# Fitting a helical minibinder to ribosomal protein bS6

An exposed β-sheet poses a mixed chemical problem. On bS6, a small ribosomal subunit protein from Eubacteriales, the sheet presents valine, isoleucine, leucine and tryptophan side chains among acidic and basic neighbours. A binder has to cover the greasy part while leaving the charges either solvated or paired.

Target sequence: MPIINTYETVMVFSLKSSEEGIKELKDKFVSLIEKNGTIISVDEWGKRRLAYLIDDENEGYYVLVNFTSEPTFITELERIYKITDGVLRNIVIKKDPAAAAKAQGKKPAAVKAEPVAAEATVATEAKPAAKTAEVNE

Starting minibinder, 70 residues: SAEEERLIREMEGRMAAFYEENRGEPIEESLGYMRIVMEARYTFSRARYLEIMALLLAVAEYKLEQRRRQ

In silico complex, binder last:
């Protein structure tokens, strides 16, 4: 039986592109995901201020997509993000089964979160949580 | 860089504050993001760590906003 995982990806497009160019980028990735998996939701946040400058830009166009696919597609998605002009930032996160069930309105089983992200930069692994040093500012 | 490290400290503070201020809210999904960020601190370059942290905080904030509208 093929393995199907639930993923969440965020893509941030450059506003140097025209409104039509941004729409083309969004449609490109939504279509790519739909061809290789199943879309759960597409949320276009629109223009949003970046926490810091990226290539002298302080805003970007944010799109969040929840989808399911085989894990092998994630490598292809990340590759295409890297070679596509106009994509400022991206991340792909693997959702654990409990989180995926909750997102669809089902009651999650008592499972721990999986810290594995299918990253834009490739590597995924679980490691110990950082400790309580968060109080330093 | 010094600016990069300042931004990292600022974002770490914002992320911690977000989770502390919203402990009573339905943010269980977003707790997974905190775990990913904590791993990213030791896995990736400082620049990528900052990027992951900023993106995942933005996702957590967006999802809370959406839940509050419903």
């Amino acid at each position: 039986m093929p393995i199907i995982n639930t993923y969440e990806t965020v893509m941030v497009f450059s506003l140097k592109s025209s409104e039509e160019g941004i729409k083309e980028l969004k449609d490109k990735f939504v279509s790519l995901i739909e061809k290789n998996g199943t879309i759960i939701s597409v949320d276009e946040w629109g223009k949003r201020r970046l926490a810091y400058l990226i290539d002298d830009e302080n805003e970007g166009y944010y799109v969040l997509v929840n989808f399911t696919s085989e894990p092998t597609f994630i490598t292809e998605l990340e590759r295409i993000y890297k070679i596509t002009d106009g994509v400022l930032r991206n991340i792909v996160i693997k959702k654990d089964p409990a989180a995926a069930a909750k997102a669809q309105g089902k009651k999650p089983a008592a499972v721990k979160a999986e810290p594995v992200a299918a990253e834009a930069t490739v590597a995924t692994e679980a490691k110990p949580a950082a400790k309580t040093a968060e109080v330093n500012e | 860089s010094a600016e990069e490290e300042r931004l990292i400290r600022e974002m770490e503070g914002r992320m911690a504050a977000f989770y502390e201020e919203n402990r009573g809210e339905p943010i269980e999904e977003s707790l997974g993001y905190m775990r990913i960020v904590m791993e990213a601190r030791y896995t990736f370059s400082r620049a990528r760590y900052l990027e992951i942290m900023a993106l995942l905080l933005a996702v957590a904030e967006y999802k809370l906003e959406q839940r509050r509208r419903q």

The starting binder lays its third helix across the sheet, while its first helix reaches the target loop holding A51 and Y52 and its second meets target E8, I93 and K95. Each trial mutates the template, meaning the best design so far. Everything here is computational: both structures and outcomes are predicted rather than measured in an assay.

## Trial 1: L55F

Binder L55, in helix 3, rests against target R89 and I91. In this model, L55F appears to leave the binder worse at binding the target. The phenylalanine keeps those neighbours and adds target V10, V12 and N90. Touching more need not mean fitting better, and the rigid ring may sit less comfortably on the sheet than leucine.

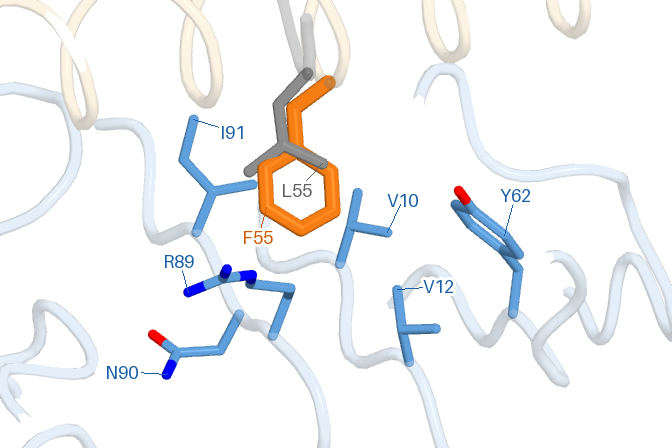
L55F, with the old side chain in gray, the new one in orange, and target V10, V12, Y62, R89, N90 and I91 in blue. Only one of the repeated predictions is pictured each time, with dashes for its possible hydrogen bonds; only those that persist from model to model count as bonds in the text.

## Trial 2: R14W

Binder R14, in helix 1, only grazes target A51. The R14W variant is predicted to behave as a binder equivalent to the template. The tryptophan finds no lasting partner, so its large hydrophobic surface probably goes unused. The template keeps its arginine.

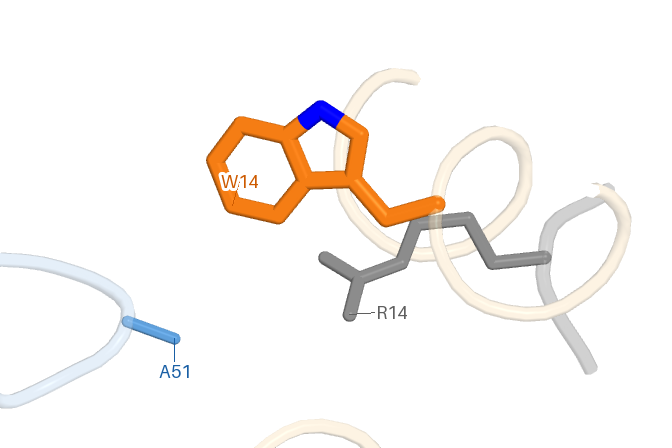
R14W beside target A51.

## Trial 3: L50F

Binder L50, in helix 3, leans on the target's loop residue Y52. With L50F, the design likely ranks alongside the template in predicted binding. F50 still meets Y52, while binder L7 loses that tyrosine and binder R14 gains a hydrogen bond to the backbone of target A51. These changes may cancel, and the mutation is not kept.

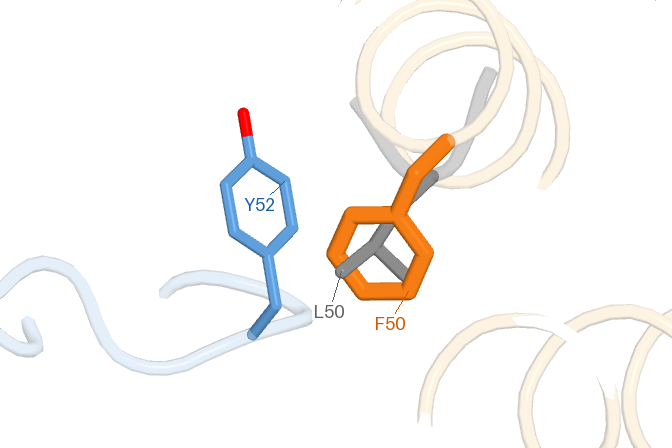
L50F beside target Y52.

## Trial 4: P26L

Binder P26 lies in the loop before helix 2 and has no stable contact with the target. The computed binding verdict on P26L is an improvement. Leucine makes no stable contact either, so the interface does not explain the gain. One possibility is that removing proline's backbone constraint lets the helices settle differently. P26L joins the template.

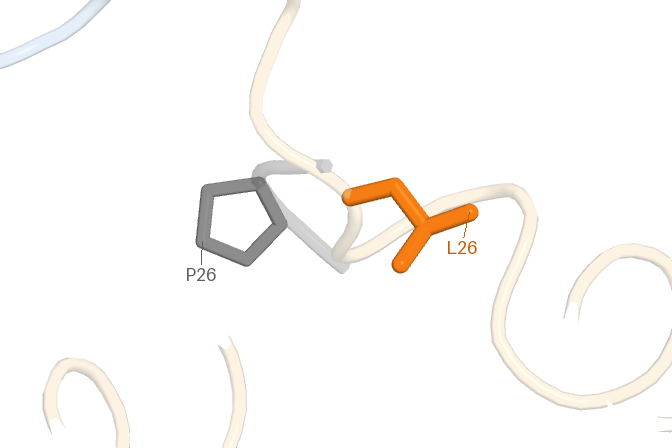
P26L, with the old binder laid onto the new pose and no target residue close enough to draw.

## Trial 5: E28Q+V59F

Binder E28, in helix 2, brushes target V111, and binder V59, in helix 3, sits against target W45. For E28Q+V59F, the modelled association is strongly disfavored relative to the template.

Q28 skims target V116, while F59 spreads over target V10, W45 and L64. The binder moves, and its Y33 and L56 both lose target I93. The ring may be wedging the helices off the sheet, although this pair cannot assign the loss to either mutation.

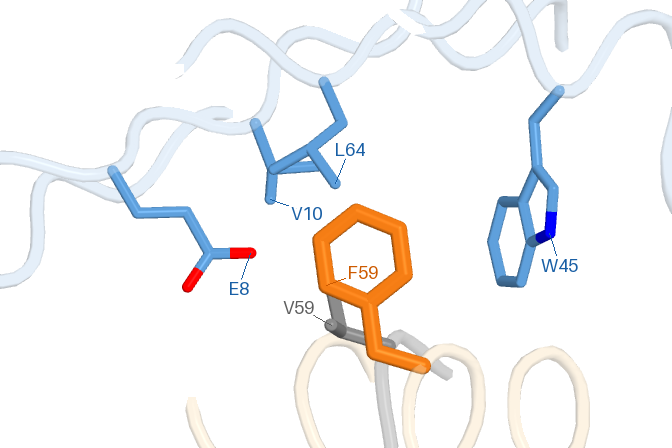
V59F among target E8, V10, W45 and L64.

## Trial 6: L56G

Binder L56, in helix 3, nestles against target I91 and I93. Under L56G, predicted binding is far worse. Glycine holds neither isoleucine, and the binder repositions. Its I36 now reaches target I93, apparently without making up the difference. The likely cost is lost hydrophobic burial, perhaps compounded by glycine's tendency to destabilize helices.

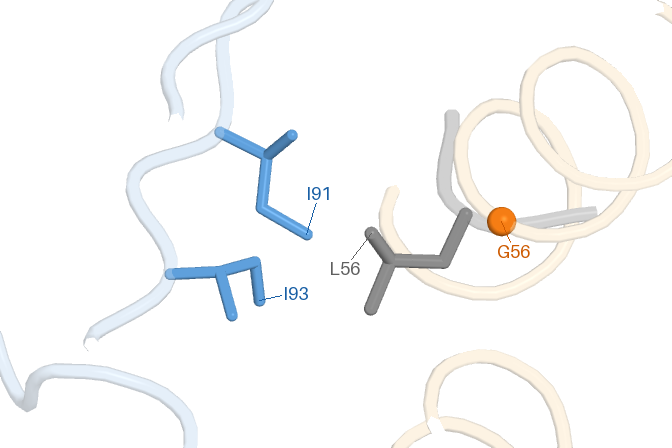
L56G opposite target I91 and I93.

## Trial 7: E39K

Binder E39, in helix 2, makes glancing contact with P115 in the target's C-terminal tail. In this model, E39K appears to leave binding no better or worse. The lysine forms a salt bridge with target E119, and in the altered pose binder F44 meets target A126. An exposed ion pair with a probably flexible tail may be worth little. The template is unchanged.

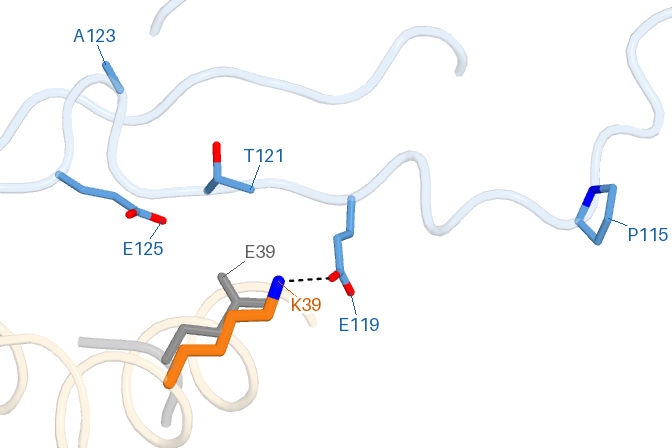
E39K with target P115, E119, T121, A123 and E125.

## Trial 8: R14E+V59F

Binder R14 lies at the fringe of target A51, and binder V59 contacts target W45. The R14E+V59F variant is predicted to be a severely compromised binder.

E14 has no consistent partner. F59 contacts target E8, V10, W45, L64 and I93, while the pose changes and binder L56 again loses I93. V59F has not been isolated, but its presence in both pairs suggests that the ring is too bulky here.

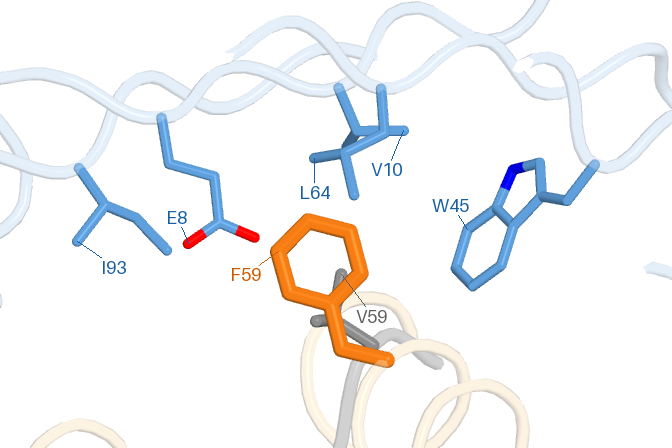
V59F among target E8, V10, W45, L64 and I93.

## Trial 9: E65Y

Binder E65, late in helix 3, forms a salt bridge with target R48. With E65Y, the design is expected to rank below the template as a binder. Tyrosine finds no lasting contact, and as the binder moves, its A58 gains target W45 and its A54 loses target Y52. The neutral ring probably cannot replace the carboxylate's attraction to arginine.

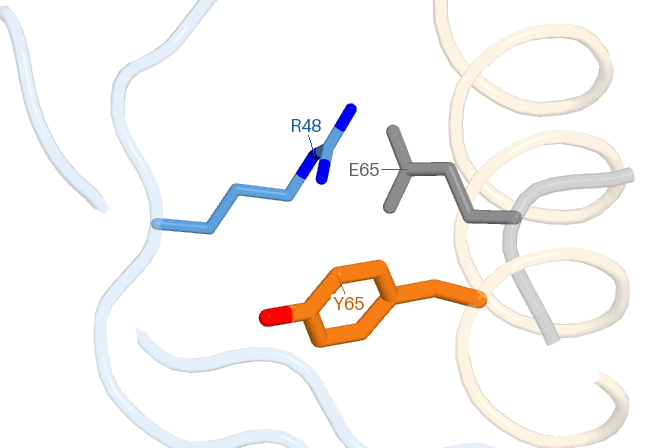
E65Y near target R48.

## Trial 10: R41L

Binder R41, in helix 2, has no regular partner on the target. The computed verdict on R41L is that binding holds steady. Leucine is equally unengaged, though the pose adjusts and the binder's own R48 pairs with target E125. Position 41 seems to contribute little to the interface, and the mutation is left behind.

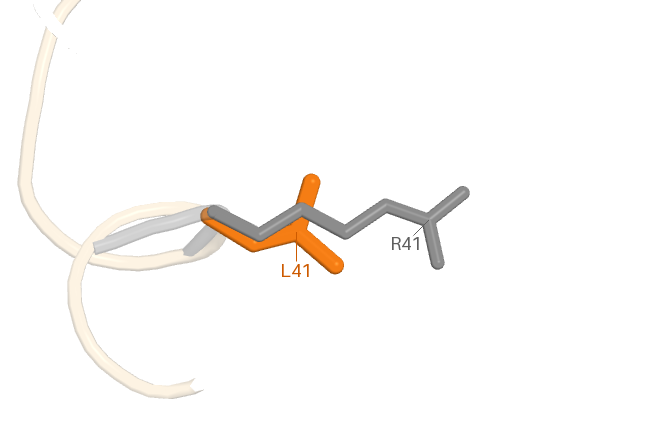
R41L, with the old binder laid onto the new pose and no target residue near enough to show.

## Trial 11: E51W+V59L

In helix 3, binder E51 lies against target R89 and binder V59 against target W45. For E51W+V59L, the predicted association is disfavored relative to the template.

W51 retains R89 and reaches A118, A120 and A123 in the target's tail, while L59 adds target V10 and L64. In the new pose, binder R48 loses its hydrogen bond to the backbone of target N90, and binder A54 leaves target Y52. Lost charge at 51 or added bulk at either position could be responsible.

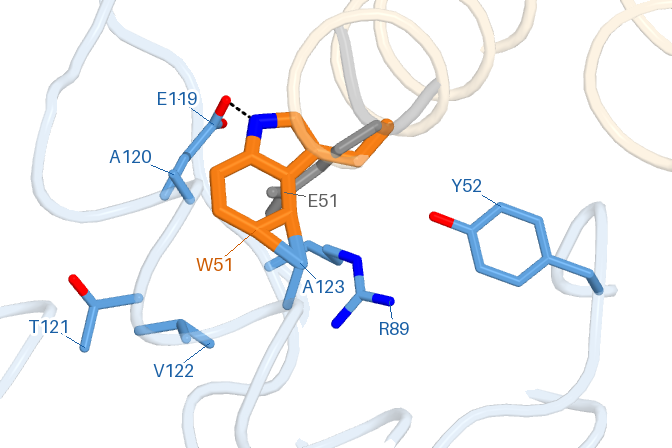
E51W with target Y52, R89 and E119 through A123, the old binder laid onto the new pose.

## Trial 12: E5K+E51D

Binder E5, in helix 1, makes no sustained target contact, whereas binder E51 touches target R89. Under E5K+E51D, modelled binding is essentially unaffected. K5 stays unengaged, and D51 trades the R89 contact for a hydrogen bond to target Y52 as the pose adjusts. Keeping a negative charge near the arginine may make the shorter side chain acceptable. Neither mutation is carried forward.

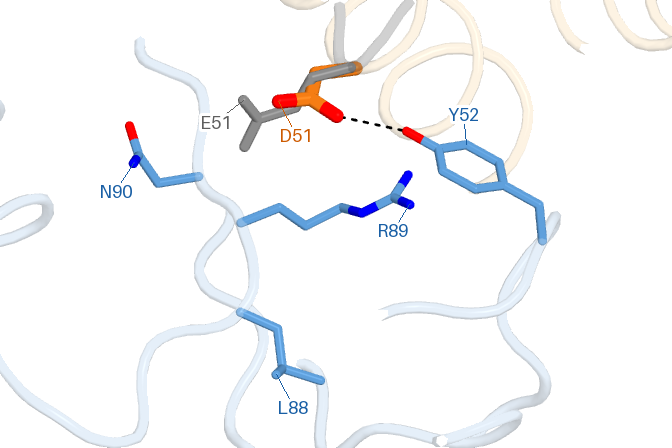
E51D with target Y52, L88, R89 and N90.

## Trial 13: E28M+E51L

Binder E28 lightly touches target V111, and binder E51 rests on target R89. In this model, E28M+E51L appears to leave the binder worse at binding the target.

M28 grazes target K102, and L51 still contacts R89. As in trial 11, the binder shifts and loses the links from its R48 to target N90 and from its A54 to target Y52. This hints that position 51 prefers an acid, though both uncharged replacements come with a second mutation.

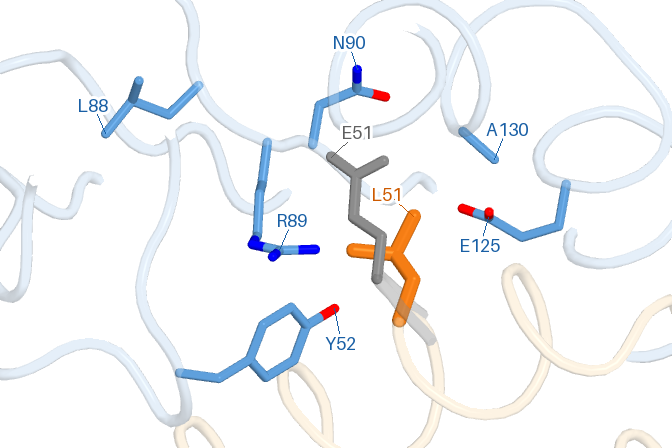
E51L with target Y52, L88, R89, N90, E125 and A130.

## Trial 14: E5K

Binder E5, which has no stable target partner, now changes alone. The E5K variant is predicted to bind about as well as the template. The pose moves, but lysine picks up no contact and is not retained. This makes it less likely that E5K hides a large effect of E51D in trial 12.

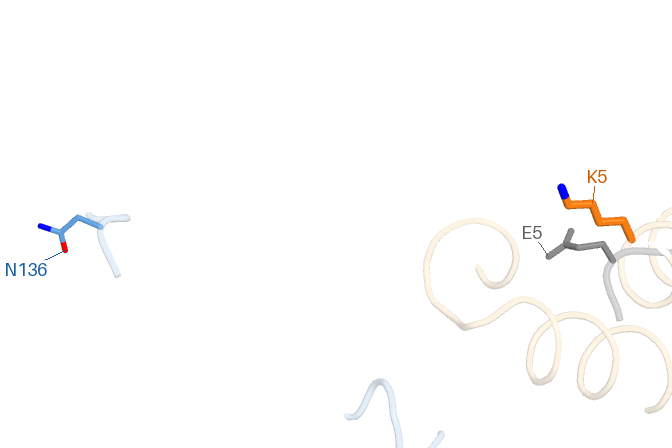
E5K with target N136.

## Trial 15: I36L

In the template, binder I36 in helix 2 contacts A117 in the target's tail. With I36L, the design likely ranks alongside the template in computed binding. Leucine meets target I93 instead, in a changed pose. Exchanging one hydrophobic contact for another seems to be an even trade, and isoleucine stays.

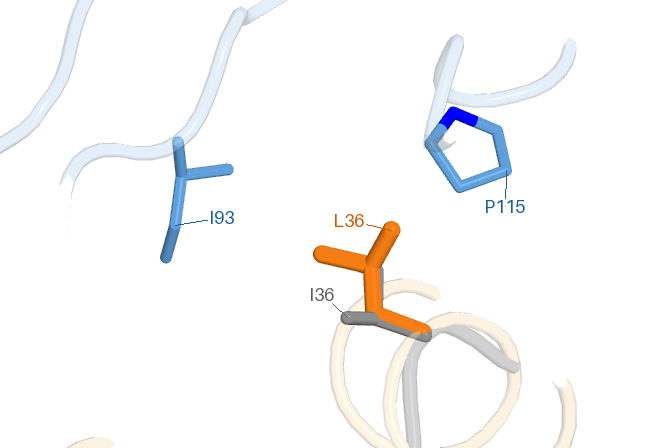
I36L with target I93 and P115, the old binder laid onto the new pose.

## Trial 16: I27T+E39K

Binder I27, in the loop before helix 2, has no persistent target contact, and binder E39 just reaches target P115. The predicted binding verdict on I27T+E39K is an improvement.

T27 remains unengaged, while K39 forms a salt bridge with target E125. The binder resettles, and its R14 hydrogen-bonds to the backbone of target A51. Because E39K alone makes little difference in trial 7, the gain probably needs the more polar loop residue, either by itself or together with the lysine. Both mutations join the template.

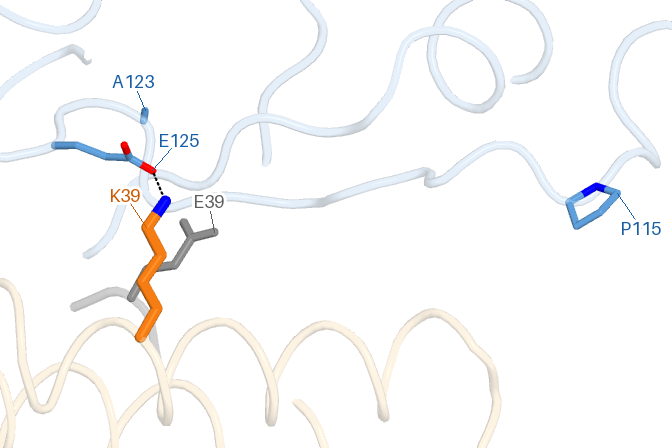
E39K with target P115, A123 and E125.

## Trial 17: Y62L

Binder Y62, in helix 3, lies against target D43, W45 and R48 and hydrogen-bonds to D43. For Y62L, the modelled association is disfavored relative to the template. Leucine keeps target W45 and R48 but loses D43. Binder A58, V59 and K63 gain contacts nearby, yet these apparently cannot replace an aromatic ring tipped with a hydrogen-bonding hydroxyl.

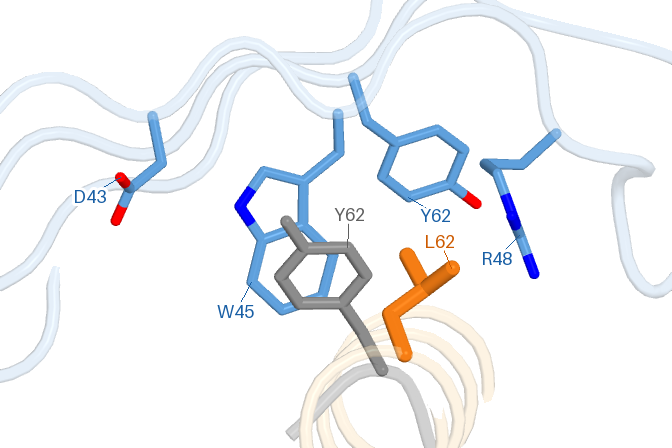
Binder mutation Y62L with target D43, W45, R48 and the target's own Y62.

## The resulting design

The best design is P26L+I27T+E39K, and its predicted binding is far better than that of the starting binder. The interface is modelled with confidence.

Final sequence: SAEEERLIREMEGRMAAFYEENRGELTEESLGYMRIVMKARYTFSRARYLEIMALLLAVAEYKLEQRRRQ

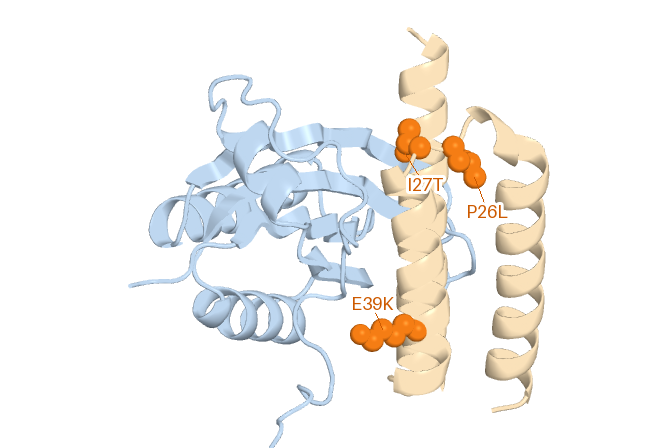
The whole final complex, with the target in pale blue, the binder in pale orange and the side chains that differ from the start as orange spheres.

## What this target wants from a binder

The predictions favor a helix that meets the sheet with modestly sized aliphatic side chains: binder L55 against target R89 and I91, L56 against I91 and I93, and V59 against W45. Glycine at 56 and phenylalanine at 55 are both worth avoiding. Every variant that enlarges 59 also fares worse, although each carries another mutation.

Around that core, the predictions favor matched polar chemistry, with binder Y62 reaching target D43 and binder E65 pairing with target R48. Less certainly, they favor an acid at binder position 51, near target R89.

The substitutions tried alone at binder positions 5, 14, 36, 39, 41 and 50 change little. Both predicted gains involve the binder loop at 26 and 27, once together with K39, even though that loop has no lasting contact with the target. The computed results therefore favor preserving the core and its polar partners, and exploring the loop before adding bulk against the sheet.